The surface of bacteriophage Gp15 protein that the binder covers has two parts: a largely helical face, where greasy side chains lie among charged ones, and beside it a loop rich in polar and charged residues. The sequence used for the target may be one domain of the full protein. The binder is a nanobody, a single antibody domain that reaches its target mainly through three loops, CDR1, CDR2 and CDR3. Every structure and every judgement of binding given here was computed, and none was measured. Both chains are numbered sequentially as shown, not by an antibody scheme.

Target sequence: MFKLNDPLDDRVMINGEEHPIYMAFDNVMNALEAFEDKELSEADRLYVFLGTMLHDYGGDLLDTLDFETQVDIGKQIIEQINSEPIENQPVDLNGDPMPQPKRDGPQLVSFLLDAKYIYAAFMQAYGIDLIEQQGSLHWAKFSALINALPDNTLMRQIIDIRKTNLNEIKDKDEKKRIRKLQQQFSLDNKADSEEEGGDTYG
Starting nanobody sequence: QVQLVESGGGLVQSGDSLRLSCTASGRTPSFNRMGWYRQAPGKRRELVADIALFGDTNYADSVKGRFTISRDNTKDTVYLQMNSLKPEDTAVYYCNAVGLLFNWNYWGKGTQVTVSS

This is the structural model for those sequences.
């Protein structure tokens, strides 16, 4: 849980001993890329992830640990990366938890495709130069700040455009304008085909 | 945009087995949890089973012992083996994936499973 009066998470327990983990936002992003590497086995993805988060690139620590221990460390780290407050779950008439997808709808932000917009938004809104903060800005702070971007940043405006439901827009000219913006800022593969210089609707 | 594509649904007899699969395509992020929900006509959508990145599973009580979930993270695919099917299992089965970061949520279009008595 992210609490203002607690130190930020930067440790895991390995065989009863605390070990540091490197929670700067850029190190976390680098570590998570291991899970997207199609050329790695699941075991190698975990090994690379742990090596990045522990800064154990030579394997001096990891090579002494069995796979079950490596999985346990991975679980601890993933829990710290995703340590958001647990919200009260709605319950049915019997008091049983109801299924809760946290959010309907597609991905609204890509750290790869929106990198320049995110960088500019942090500078504009917070005076934070994310390139200068590499190795320093903790993931929990980065996560809180990106979720709190104000309406006058382009990144926030792009998020709002992506989530707009066109079916709820009555004015045909406004609907057409928003559709063009959604195509311009789309995160899908069709954004790459706009080199032909025309608007497409499908 | 991430698309979840289900396959394996159909019409079967009581006691039969089916295997559902769901594959994420497009620019896929890392997924924390993948799983299956179902919705029968006139009923609310309910969790059937899900499986975490490192393999921990969760099952609805009504399917424990009959259904088995598994995932292949290198293929971004989740499977549901459904044995000893009952007419009460009749529903549209929806694939669900929850992003590793920010709990971004993705849903498939659903596949119909019908179990006749």
């Amino acid at each position: 849980m992210f609490k203002l009066n607690d130190p930020l998470d930067d440790r895991v327990m390995i065989n009863g001993e605390e070990h540091p983990i490197y929670m700067a936002f850029d190190n976390v992003m680098n570590a998570l890329e291991a899970f997207e590497d199609k050329e790695l086995s699941e075991a190698d993805r975990l090994y690379v992830f742990l090596g990045t988060m522990l800064h154990d690139y030579g394997g001096d620590l990891l090579d002494t640990l069995d796979f079950e221990t490596q999985v346990d460390i991975g679980k601890q780290i993933i829990e710290q990366i995703n340590s958001e407050p647990i919200e009260n779950q709605p319950v049915d008439l019997n008091g049983d938890p109801m299924p809760q997808p946290k959010r309907d709808g597609p991905q609204l932000v890509s750290f790869l495709l929106d990198a320049k917009y995110i960088y500019a938004a942090f500078m504009q809104a917070y005076g934070i130069d994310l390139i200068e903060q590499q190795g320093s800005l903790h993931w929990a702070k980065f996560s809180a700040l990106i979720n709190a971007l104000p309406d006058n940043t382009l990144m926030r405006q792009i998020i709002d455009i992506r989530k707009t439901n066109l079916n709820e827009i009555k004015d045909k000219d406004e609907k057409k304008r928003i559709r063009k913006l959604q195509q311009q800022f789309s995160l899908d593969n069709k954004a790459d085909s706009e080199e032909e210089g025309g608007d497409t609707y499908g | 945009q991430v698309q979840l594509v289900e396959s394996g649904g159909g019409l079967v007899q009581s006691g039969d087995s089916l295997r559902l699969s769901c594959t994420a395509s497009g620019r896929t992020p890392s997924f924390n949890r993948m799983g299956w929900y179902r919705q029968a006509p006139g009923k609310r959508r309910e969790l059937v089973a899900d499986i975490a990145l490192f393999g921990d599973t969760n099952y609805a009580d009504s399917v424990k012992g009959r259904f088995t979930i598994s995932r292949d993270n290198t293929k971004d695919t989740v499977y549901l083996q459904m044995n000893s099917l009952k007419p009460e299992d009749t529903a549209v089965y929806y694939c669900n994936a929850v992003g590793l970061l920010f709990n971004w949520n993705y849903w498939g279009k659903g596949t119909q499973v019908t179990v006749s008595s």

In the starting model, Phe54 of CDR2 lay on a helical patch of the target formed by Phe35, Leu46, Val71, Gly74, Lys75 and Ile78. Next to it, the binder's Asp56 formed a salt bridge with the target's Lys75. From CDR3, Leu101 packed on the target's Leu32, Phe111 and Trp139, while Trp104 and Tyr106 reached the loop around the target's Gln107. Each design below was made from the best one before it, called the working design, and was compared with it.

The first design carried p.Phe54Leu, in CDR2. The p.Phe54Leu variant was thought to leave this binder far less able to bind the target, and the working design was unchanged. Phe54 had covered the target's Phe35, Leu46, Val71, Gly74, Lys75 and Ile78; with leucine, the model no longer placed the binder with confidence. Leucine is smaller and has no aromatic ring, so it may have covered this patch less fully. Both residues are hydrophobic, however, and the contacts alone do not account for so large a loss.

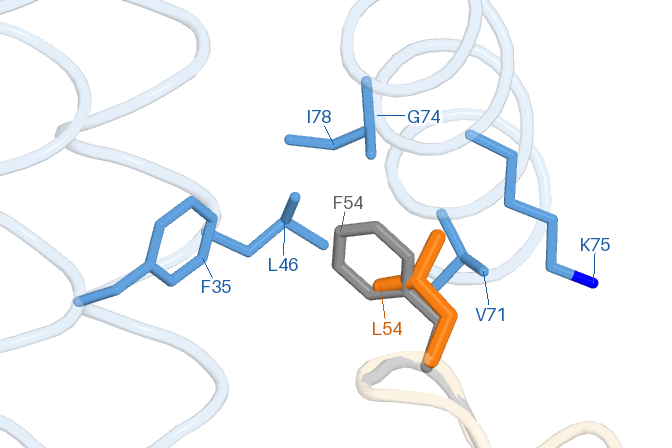
Close-up of p.Phe54Leu laid onto the earlier design's pose, with the old side chain gray, the new one orange, and the target's Phe35, Leu46, Val71, Gly74, Lys75 and Ile78 blue. Here and below, any dashes link polar atoms that lie close in one sampled model; the text follows the consensus of the predictions, so the two can differ.

The next design carried p.Trp104Phe, in CDR3. With p.Trp104Phe, the association of this binder with the target seemed, by prediction, to deteriorate greatly, and the substitution was not kept. Trp104 had packed on the target's Gln107 and Val109. Phenylalanine gave no placement that could be trusted. It is smaller than tryptophan but still aromatic, and the old contacts do not explain why the predicted loss was so large.

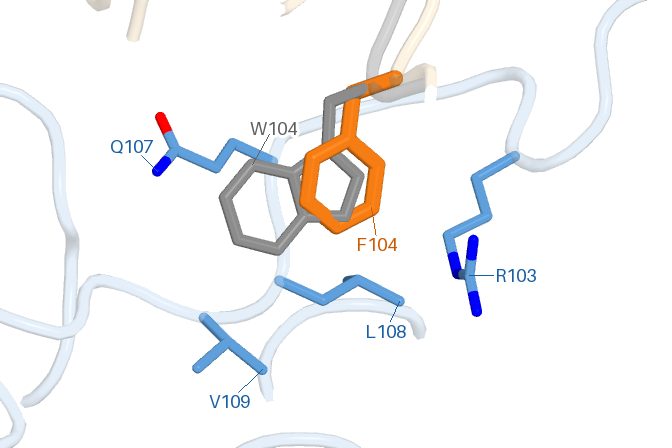
Close-up of p.Trp104Phe beside the target's Arg103, Gln107, Leu108 and Val109.

The neighbouring CDR3 position was changed next, by p.Asn103Arg. Carrying p.Asn103Arg, the binder was expected to attach to the target far less firmly, so the working design remained the starting one. Asn103 had made a hydrogen bond to the target's Glu84. The arginine could not be placed reliably, so nothing can be said of new contacts. Arginine is much longer than asparagine, and its bulk was perhaps hard to accommodate here.

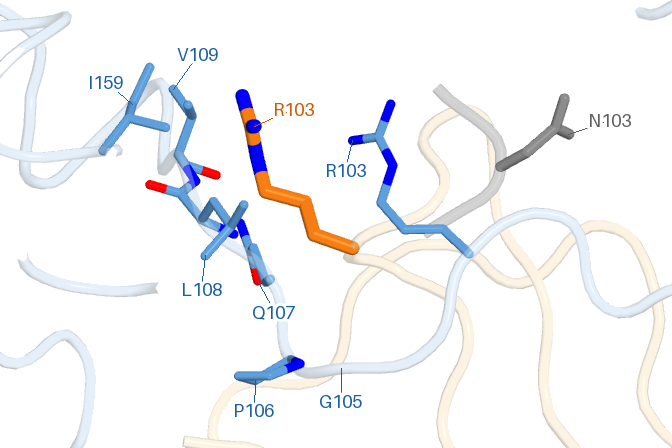
Close-up of p.Asn103Arg laid onto the earlier design's pose, near the target's Arg103, Gly105, Pro106, Gln107, Leu108, Val109 and Ile159.

Two substitutions were then made together: p.Pro29Ile in CDR1 and p.Phe54Leu in CDR2. The p.Pro29Ile and p.Phe54Leu variant was thought to leave this binder better able to bind the target, and both substitutions entered the working design. Pro29 had only brushed the target's Glu36; Ile29 lay lightly against both Glu36 and Gln107. Leu54 kept the packing on the target's Gly74, Lys75 and Ile78 but gave up that on Phe35, Leu46 and Val71. Elsewhere, the binder's Trp104 gained the target's Leu108, while Leu100 lost Ile78 and Phe102 lost Asn147. Since p.Phe54Leu alone had fared far worse, the isoleucine appears to have mattered in its company. What p.Pro29Ile would do beside Phe54 was not tested, and the modest new contacts do not fully explain the gain.

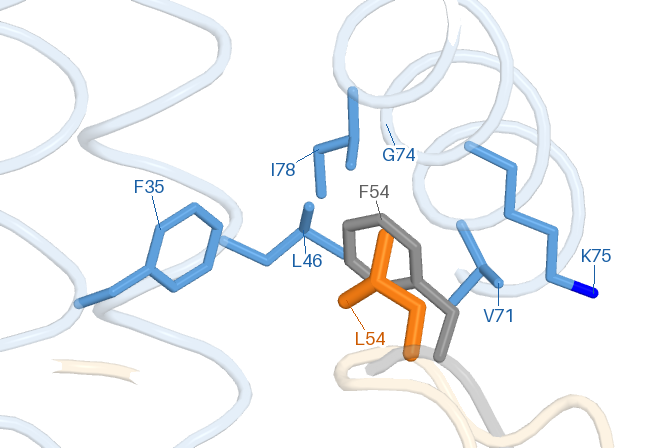
Close-up of p.Phe54Leu from the design that also carried p.Pro29Ile, with the target's Phe35, Leu46, Val71, Gly74, Lys75 and Ile78.

The following design carried p.Asn32Asp, in CDR1. With p.Asn32Asp, the association of this binder with the target seemed, in the model, to deteriorate greatly; Asn32 was retained. Asn32 had made only slight contact with the target's Ile78 and Asn82, and the aspartate variant had no dependable pose. The two side chains are nearly the same size, but aspartate brings a negative charge, which may have been unwelcome beside a hydrophobic residue such as Ile78.

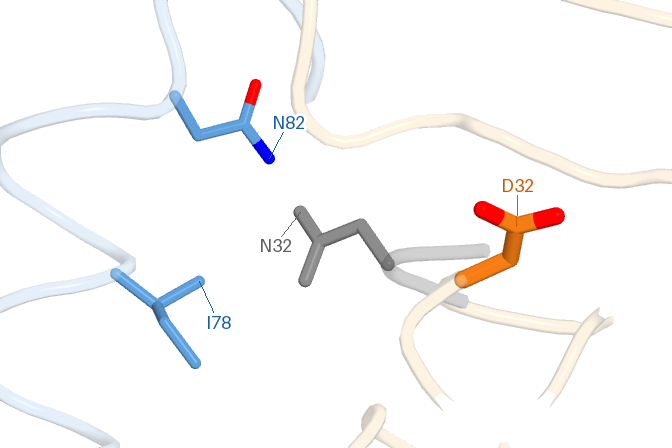
Close-up of p.Asn32Asp beside the target's Ile78 and Asn82.

CDR1 was altered again with p.Ser30Thr. Carrying p.Ser30Thr, the binder was expected to attach to the target more firmly, and Thr30 joined Ile29 and Leu54 in the working design. Ser30 had sat near the target's Phe35 and Glu36 with little real contact. Thr30 packed on Phe35 and made hydrogen bonds to Glu36 through both its backbone and its side chain. Threonine keeps serine's hydroxyl and adds a methyl group, which probably supplied the extra packing on Phe35.

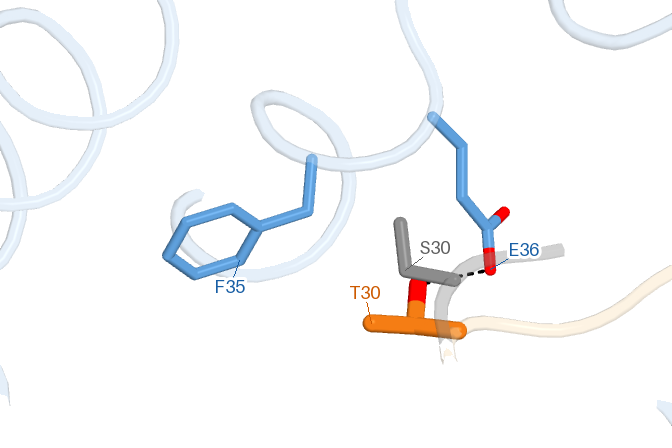
Close-up of p.Ser30Thr with the target's Phe35 and Glu36.

In CDR3, p.Leu101Ile came next. The p.Leu101Ile variant was thought to leave this binder about as able to bind the target, and Leu101 stayed. Leucine and isoleucine alike packed on the target's Leu32, Phe111 and Trp139. The predicted pose shifted somewhat: the binder's Arg45 now packed on the target's Pro99 and Leu53 on Ile78, and Asn103 formed a hydrogen bond with Asn82. The two side chains are hydrophobic and equal in size, which fits the similar outcome, although the added contacts brought no predicted benefit.

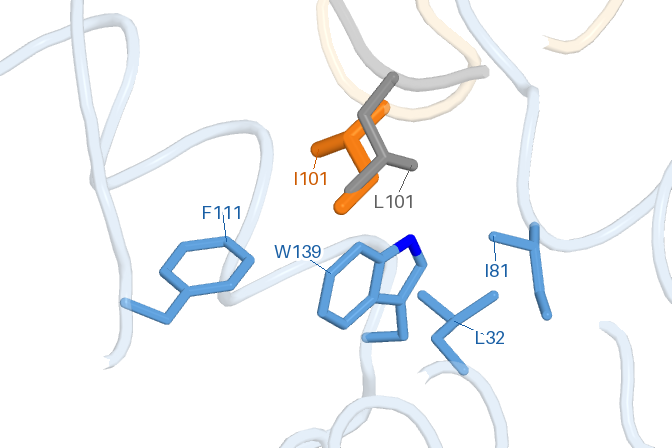
Close-up of p.Leu101Ile with the target's Leu32, Ile81, Phe111 and Trp139.

Further along the same loop, the next design carried p.Asn105Asp. With p.Asn105Asp, the association of this binder with the target seemed, by prediction, to deteriorate, and Asn105 was kept. The asparagine had lain loosely by the target's Lys102, Arg103 and Asp104; the aspartate lay just as loosely by Arg103, Asp104 and Gly105. At the same time, the binder's Trp104 exchanged its packing on Gln107 for packing on Arg103. Repulsion between the new negative charge and the target's Asp104 may have contributed, though the positive charge of Arg103 was also close by.

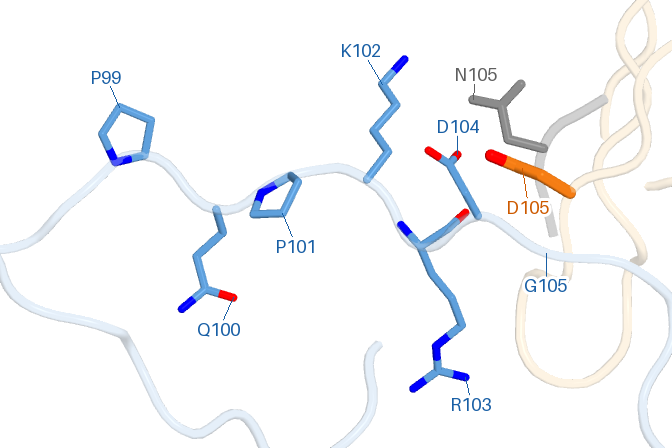
Close-up of p.Asn105Asp near the target's Pro99, Gln100, Pro101, Lys102, Arg103, Asp104 and Gly105.

Position 101 was revisited with p.Leu101Pro. Carrying p.Leu101Pro, the binder was expected to attach to the target with about equal firmness, and the working design did not change. Proline held the packing on the target's Leu32 and Trp139 but not that on Phe111. The pose moved again, with the binder's Asp76 forming a salt bridge with Lys38, Leu100 packing on Ile78 and Phe102 packing on Trp139. These gains may have offset the lost contact, and proline is still a nonpolar residue.

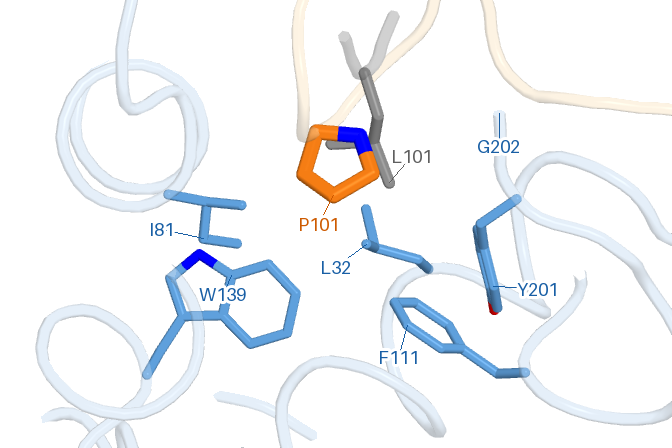
Close-up of p.Leu101Pro with the target's Leu32, Ile81, Phe111, Trp139, Tyr201 and Gly202.

In CDR2, the following design carried p.Asp56Leu. The p.Asp56Leu variant was thought to leave this binder far less able to bind the target, so Asp56 remained. Asp56 had formed a salt bridge with the target's Lys75, whereas Leu56 made no lasting contact. The pose shifted, and two backbone hydrogen bonds disappeared, from the binder's Gln1 to Asp188 and from Thr30 to Glu36; a salt bridge between the binder's Asp76 and Lys38 appeared. An uncharged leucine cannot pair with a lysine, and losing that attraction is the likeliest reason for the decline.

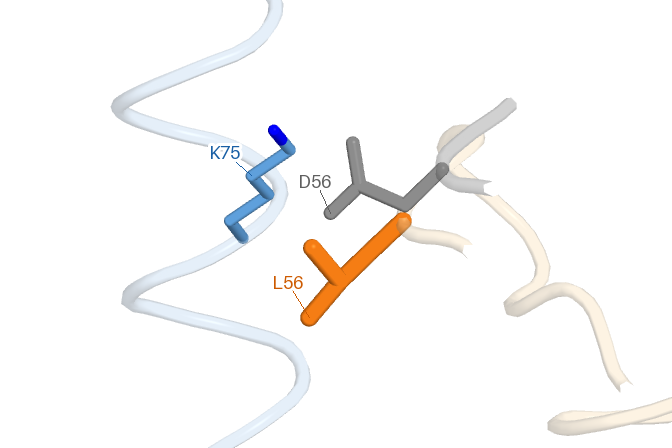
Close-up of p.Asp56Leu beside the target's Lys75.

The next design, p.Ile29Ser, returned to CDR1. With p.Ile29Ser, the association of this binder with the target seemed, in the model, to deteriorate greatly, and Ile29 was kept. The isoleucine had touched the target's Glu36 and Gln107 only lightly, and the serine variant was left without a credible pose. Serine is smaller and more polar, so a loss of hydrophobic bulk may be involved, but such light contacts do not account for the size of the effect.

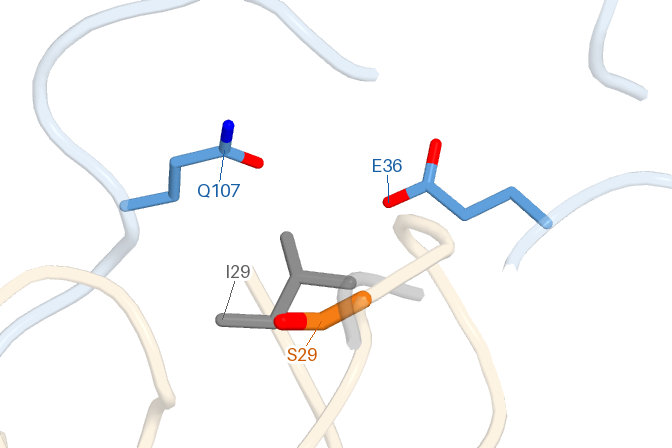
Close-up of p.Ile29Ser laid onto the earlier design's pose, with the target's Glu36 and Gln107.

Two substitutions were again combined, p.Asp50Ala in CDR2 and p.Phe102Trp in CDR3. Carrying p.Asp50Ala and p.Phe102Trp, the binder was expected to attach to the target with about equal firmness, and neither substitution was adopted. Position 50 had no steady contact with the target before or after. Phe102 had packed on the target's Phe111; Trp102 packed on Val109, Phe111 and Ile146. The binder's Trp107 also gained packing on Asp104, while Leu54 lost Ile78. The larger aromatic ring system probably reached more of the target, but this brought no predicted advantage, and the separate effects of the two substitutions are unknown.

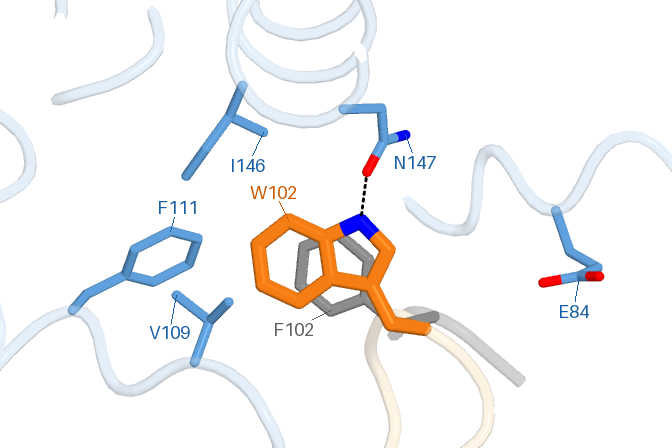
Close-up of p.Phe102Trp with the target's Glu84, Val109, Phe111, Ile146 and Asn147.

At position 54, the next design carried p.Leu54Asn. The p.Leu54Asn variant was thought to leave this binder far less able to bind the target, and Leu54 stayed in the working design. The leucine had packed on the target's Leu46, Gly74, Lys75 and Ile78, and the asparagine variant could not be positioned with confidence. Asparagine is polar and would be poorly suited to a patch containing Leu46 and Ile78.

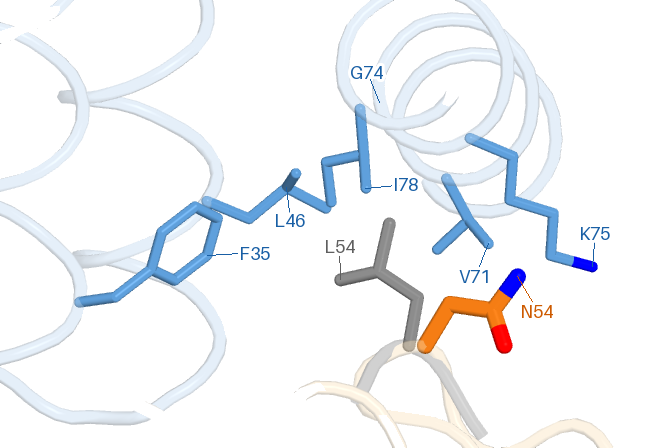
Close-up of p.Leu54Asn laid onto the earlier design's pose, with the target's Phe35, Leu46, Val71, Gly74, Lys75 and Ile78.

In CDR3, p.Trp104Asn followed. With p.Trp104Asn, the association of this binder with the target seemed, by prediction, to improve, and Asn104 was carried forward with Ile29, Thr30 and Leu54. Trp104 had packed on the target's Gln107 and Leu108. The side chain of Asn104 instead formed a hydrogen bond to the backbone of Gly105 and packed on Pro106 and Gln107. Nearby, the binder's Val98 gained packing on Lys102, and Phe102 on Ile86 and Gln107. A small polar side chain probably suited this loop because it could form a hydrogen bond there, which phenylalanine, tried earlier at this position, could not do through its side chain.

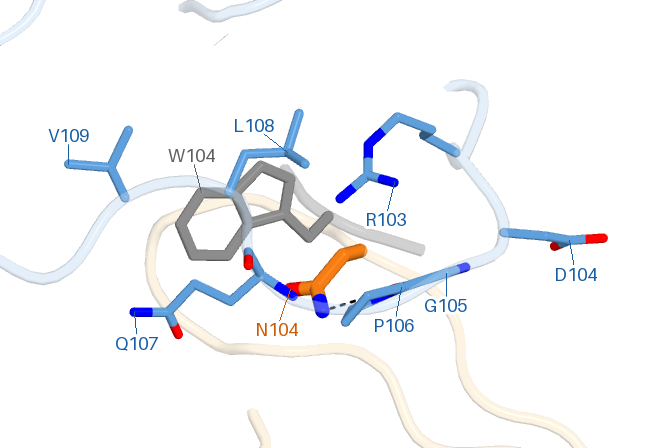
Close-up of p.Trp104Asn with the target's Arg103, Asp104, Gly105, Pro106, Gln107, Leu108 and Val109.

A double substitution in the same loop, p.Asn103Pro with p.Asn104Ile, was examined next. Carrying p.Asn103Pro and p.Asn104Ile, the binder was expected to attach to the target far less firmly, and both asparagines were retained. Asn103 had been only marginally in touch with the target's Lys102 and Arg103, whereas Asn104 had held Gly105 and packed on Pro106 and Gln107. No trustworthy pose emerged for the variant. The side chain of isoleucine cannot form the hydrogen bond to Gly105, which may explain part of the loss, but the share due to proline cannot be separated.

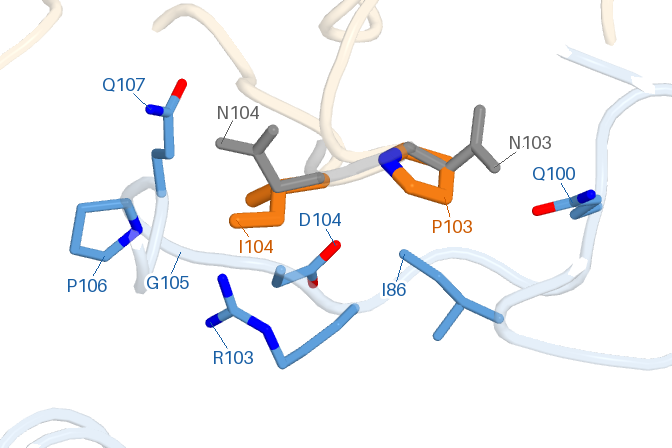
Close-up of p.Asn103Pro and p.Asn104Ile laid onto the earlier design's pose, near the target's Ile86, Gln100, Arg103, Asp104, Gly105, Pro106 and Gln107.

Another design paired p.Ile29Val in CDR1 with p.Leu101Asn in CDR3. The p.Ile29Val and p.Leu101Asn variant was thought to leave this binder less able to bind the target, and the working design stood. Val29 kept the same light contact with the target's Glu36 and Gln107. Asn101 still packed on Phe111 and Trp139 but lost Leu32. The backbone hydrogen bond from the binder's Thr30 to Glu36 and the packing of Val98 on Lys102 were also lost. Polar asparagine may suit this hydrophobic site poorly, though the two substitutions were not tested apart.

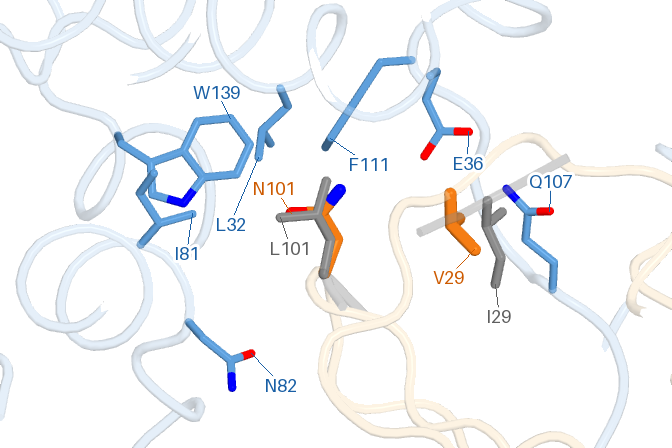
Close-up of p.Leu101Asn and p.Ile29Val with the target's Leu32, Glu36, Ile81, Asn82, Gln107, Phe111 and Trp139.

The best design overall was therefore the one that differed from the start by p.Pro29Ile, p.Ser30Thr, p.Phe54Leu and p.Trp104Asn. It was predicted to bind far better than the starting nanobody, and its interface was modelled with confidence.

Final nanobody sequence: QVQLVESGGGLVQSGDSLRLSCTASGRTITFNRMGWYRQAPGKRRELVADIALLGDTNYADSVKGRFTISRDNTKDTVYLQMNSLKPEDTAVYYCNAVGLLFNNNYWGKGTQVTVSS

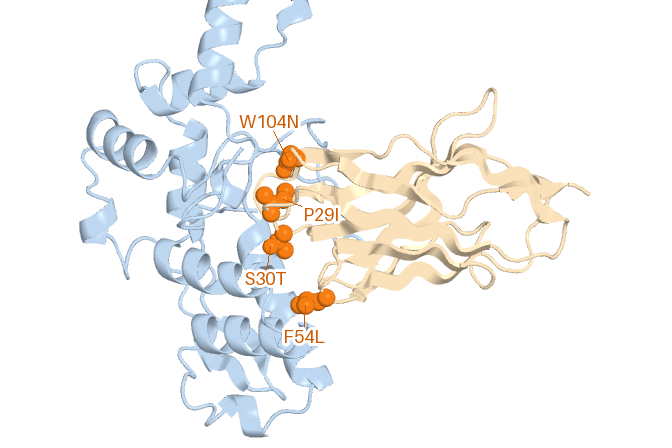
The whole final complex, with the target pale blue, the binder pale orange, and the side chains that differ from the start shown as orange spheres.

Taken together, the predictions favored a binder that matched each part of this surface in kind. Against the helical patch around the target's Leu46, Gly74, Lys75 and Ile78, position 54 needed a hydrophobic side chain; leucine served when Ile29 was present, and asparagine did not. Position 56 needed the negative charge of aspartate to pair with Lys75. In CDR1, position 29 favored isoleucine over serine, position 30 favored threonine, which met both Phe35 and Glu36, and position 32 did not tolerate aspartate in place of asparagine.

In CDR3, position 101 accepted leucine, isoleucine or proline against Leu32 and Trp139, while asparagine looked unfavorable, with the doubt that it was tested only alongside p.Ile29Val. Phenylalanine at position 102 was sufficient, as tryptophan, tried together with p.Asp50Ala, added nothing. Facing the loop from Lys102 to Gln107, the predictions favored asparagine at positions 103, 104 and 105. There, a long arginine at 103, an aromatic residue at 104 and an added negative charge at 105 were best avoided; proline at 103 and isoleucine at 104 failed together, so neither can be blamed alone.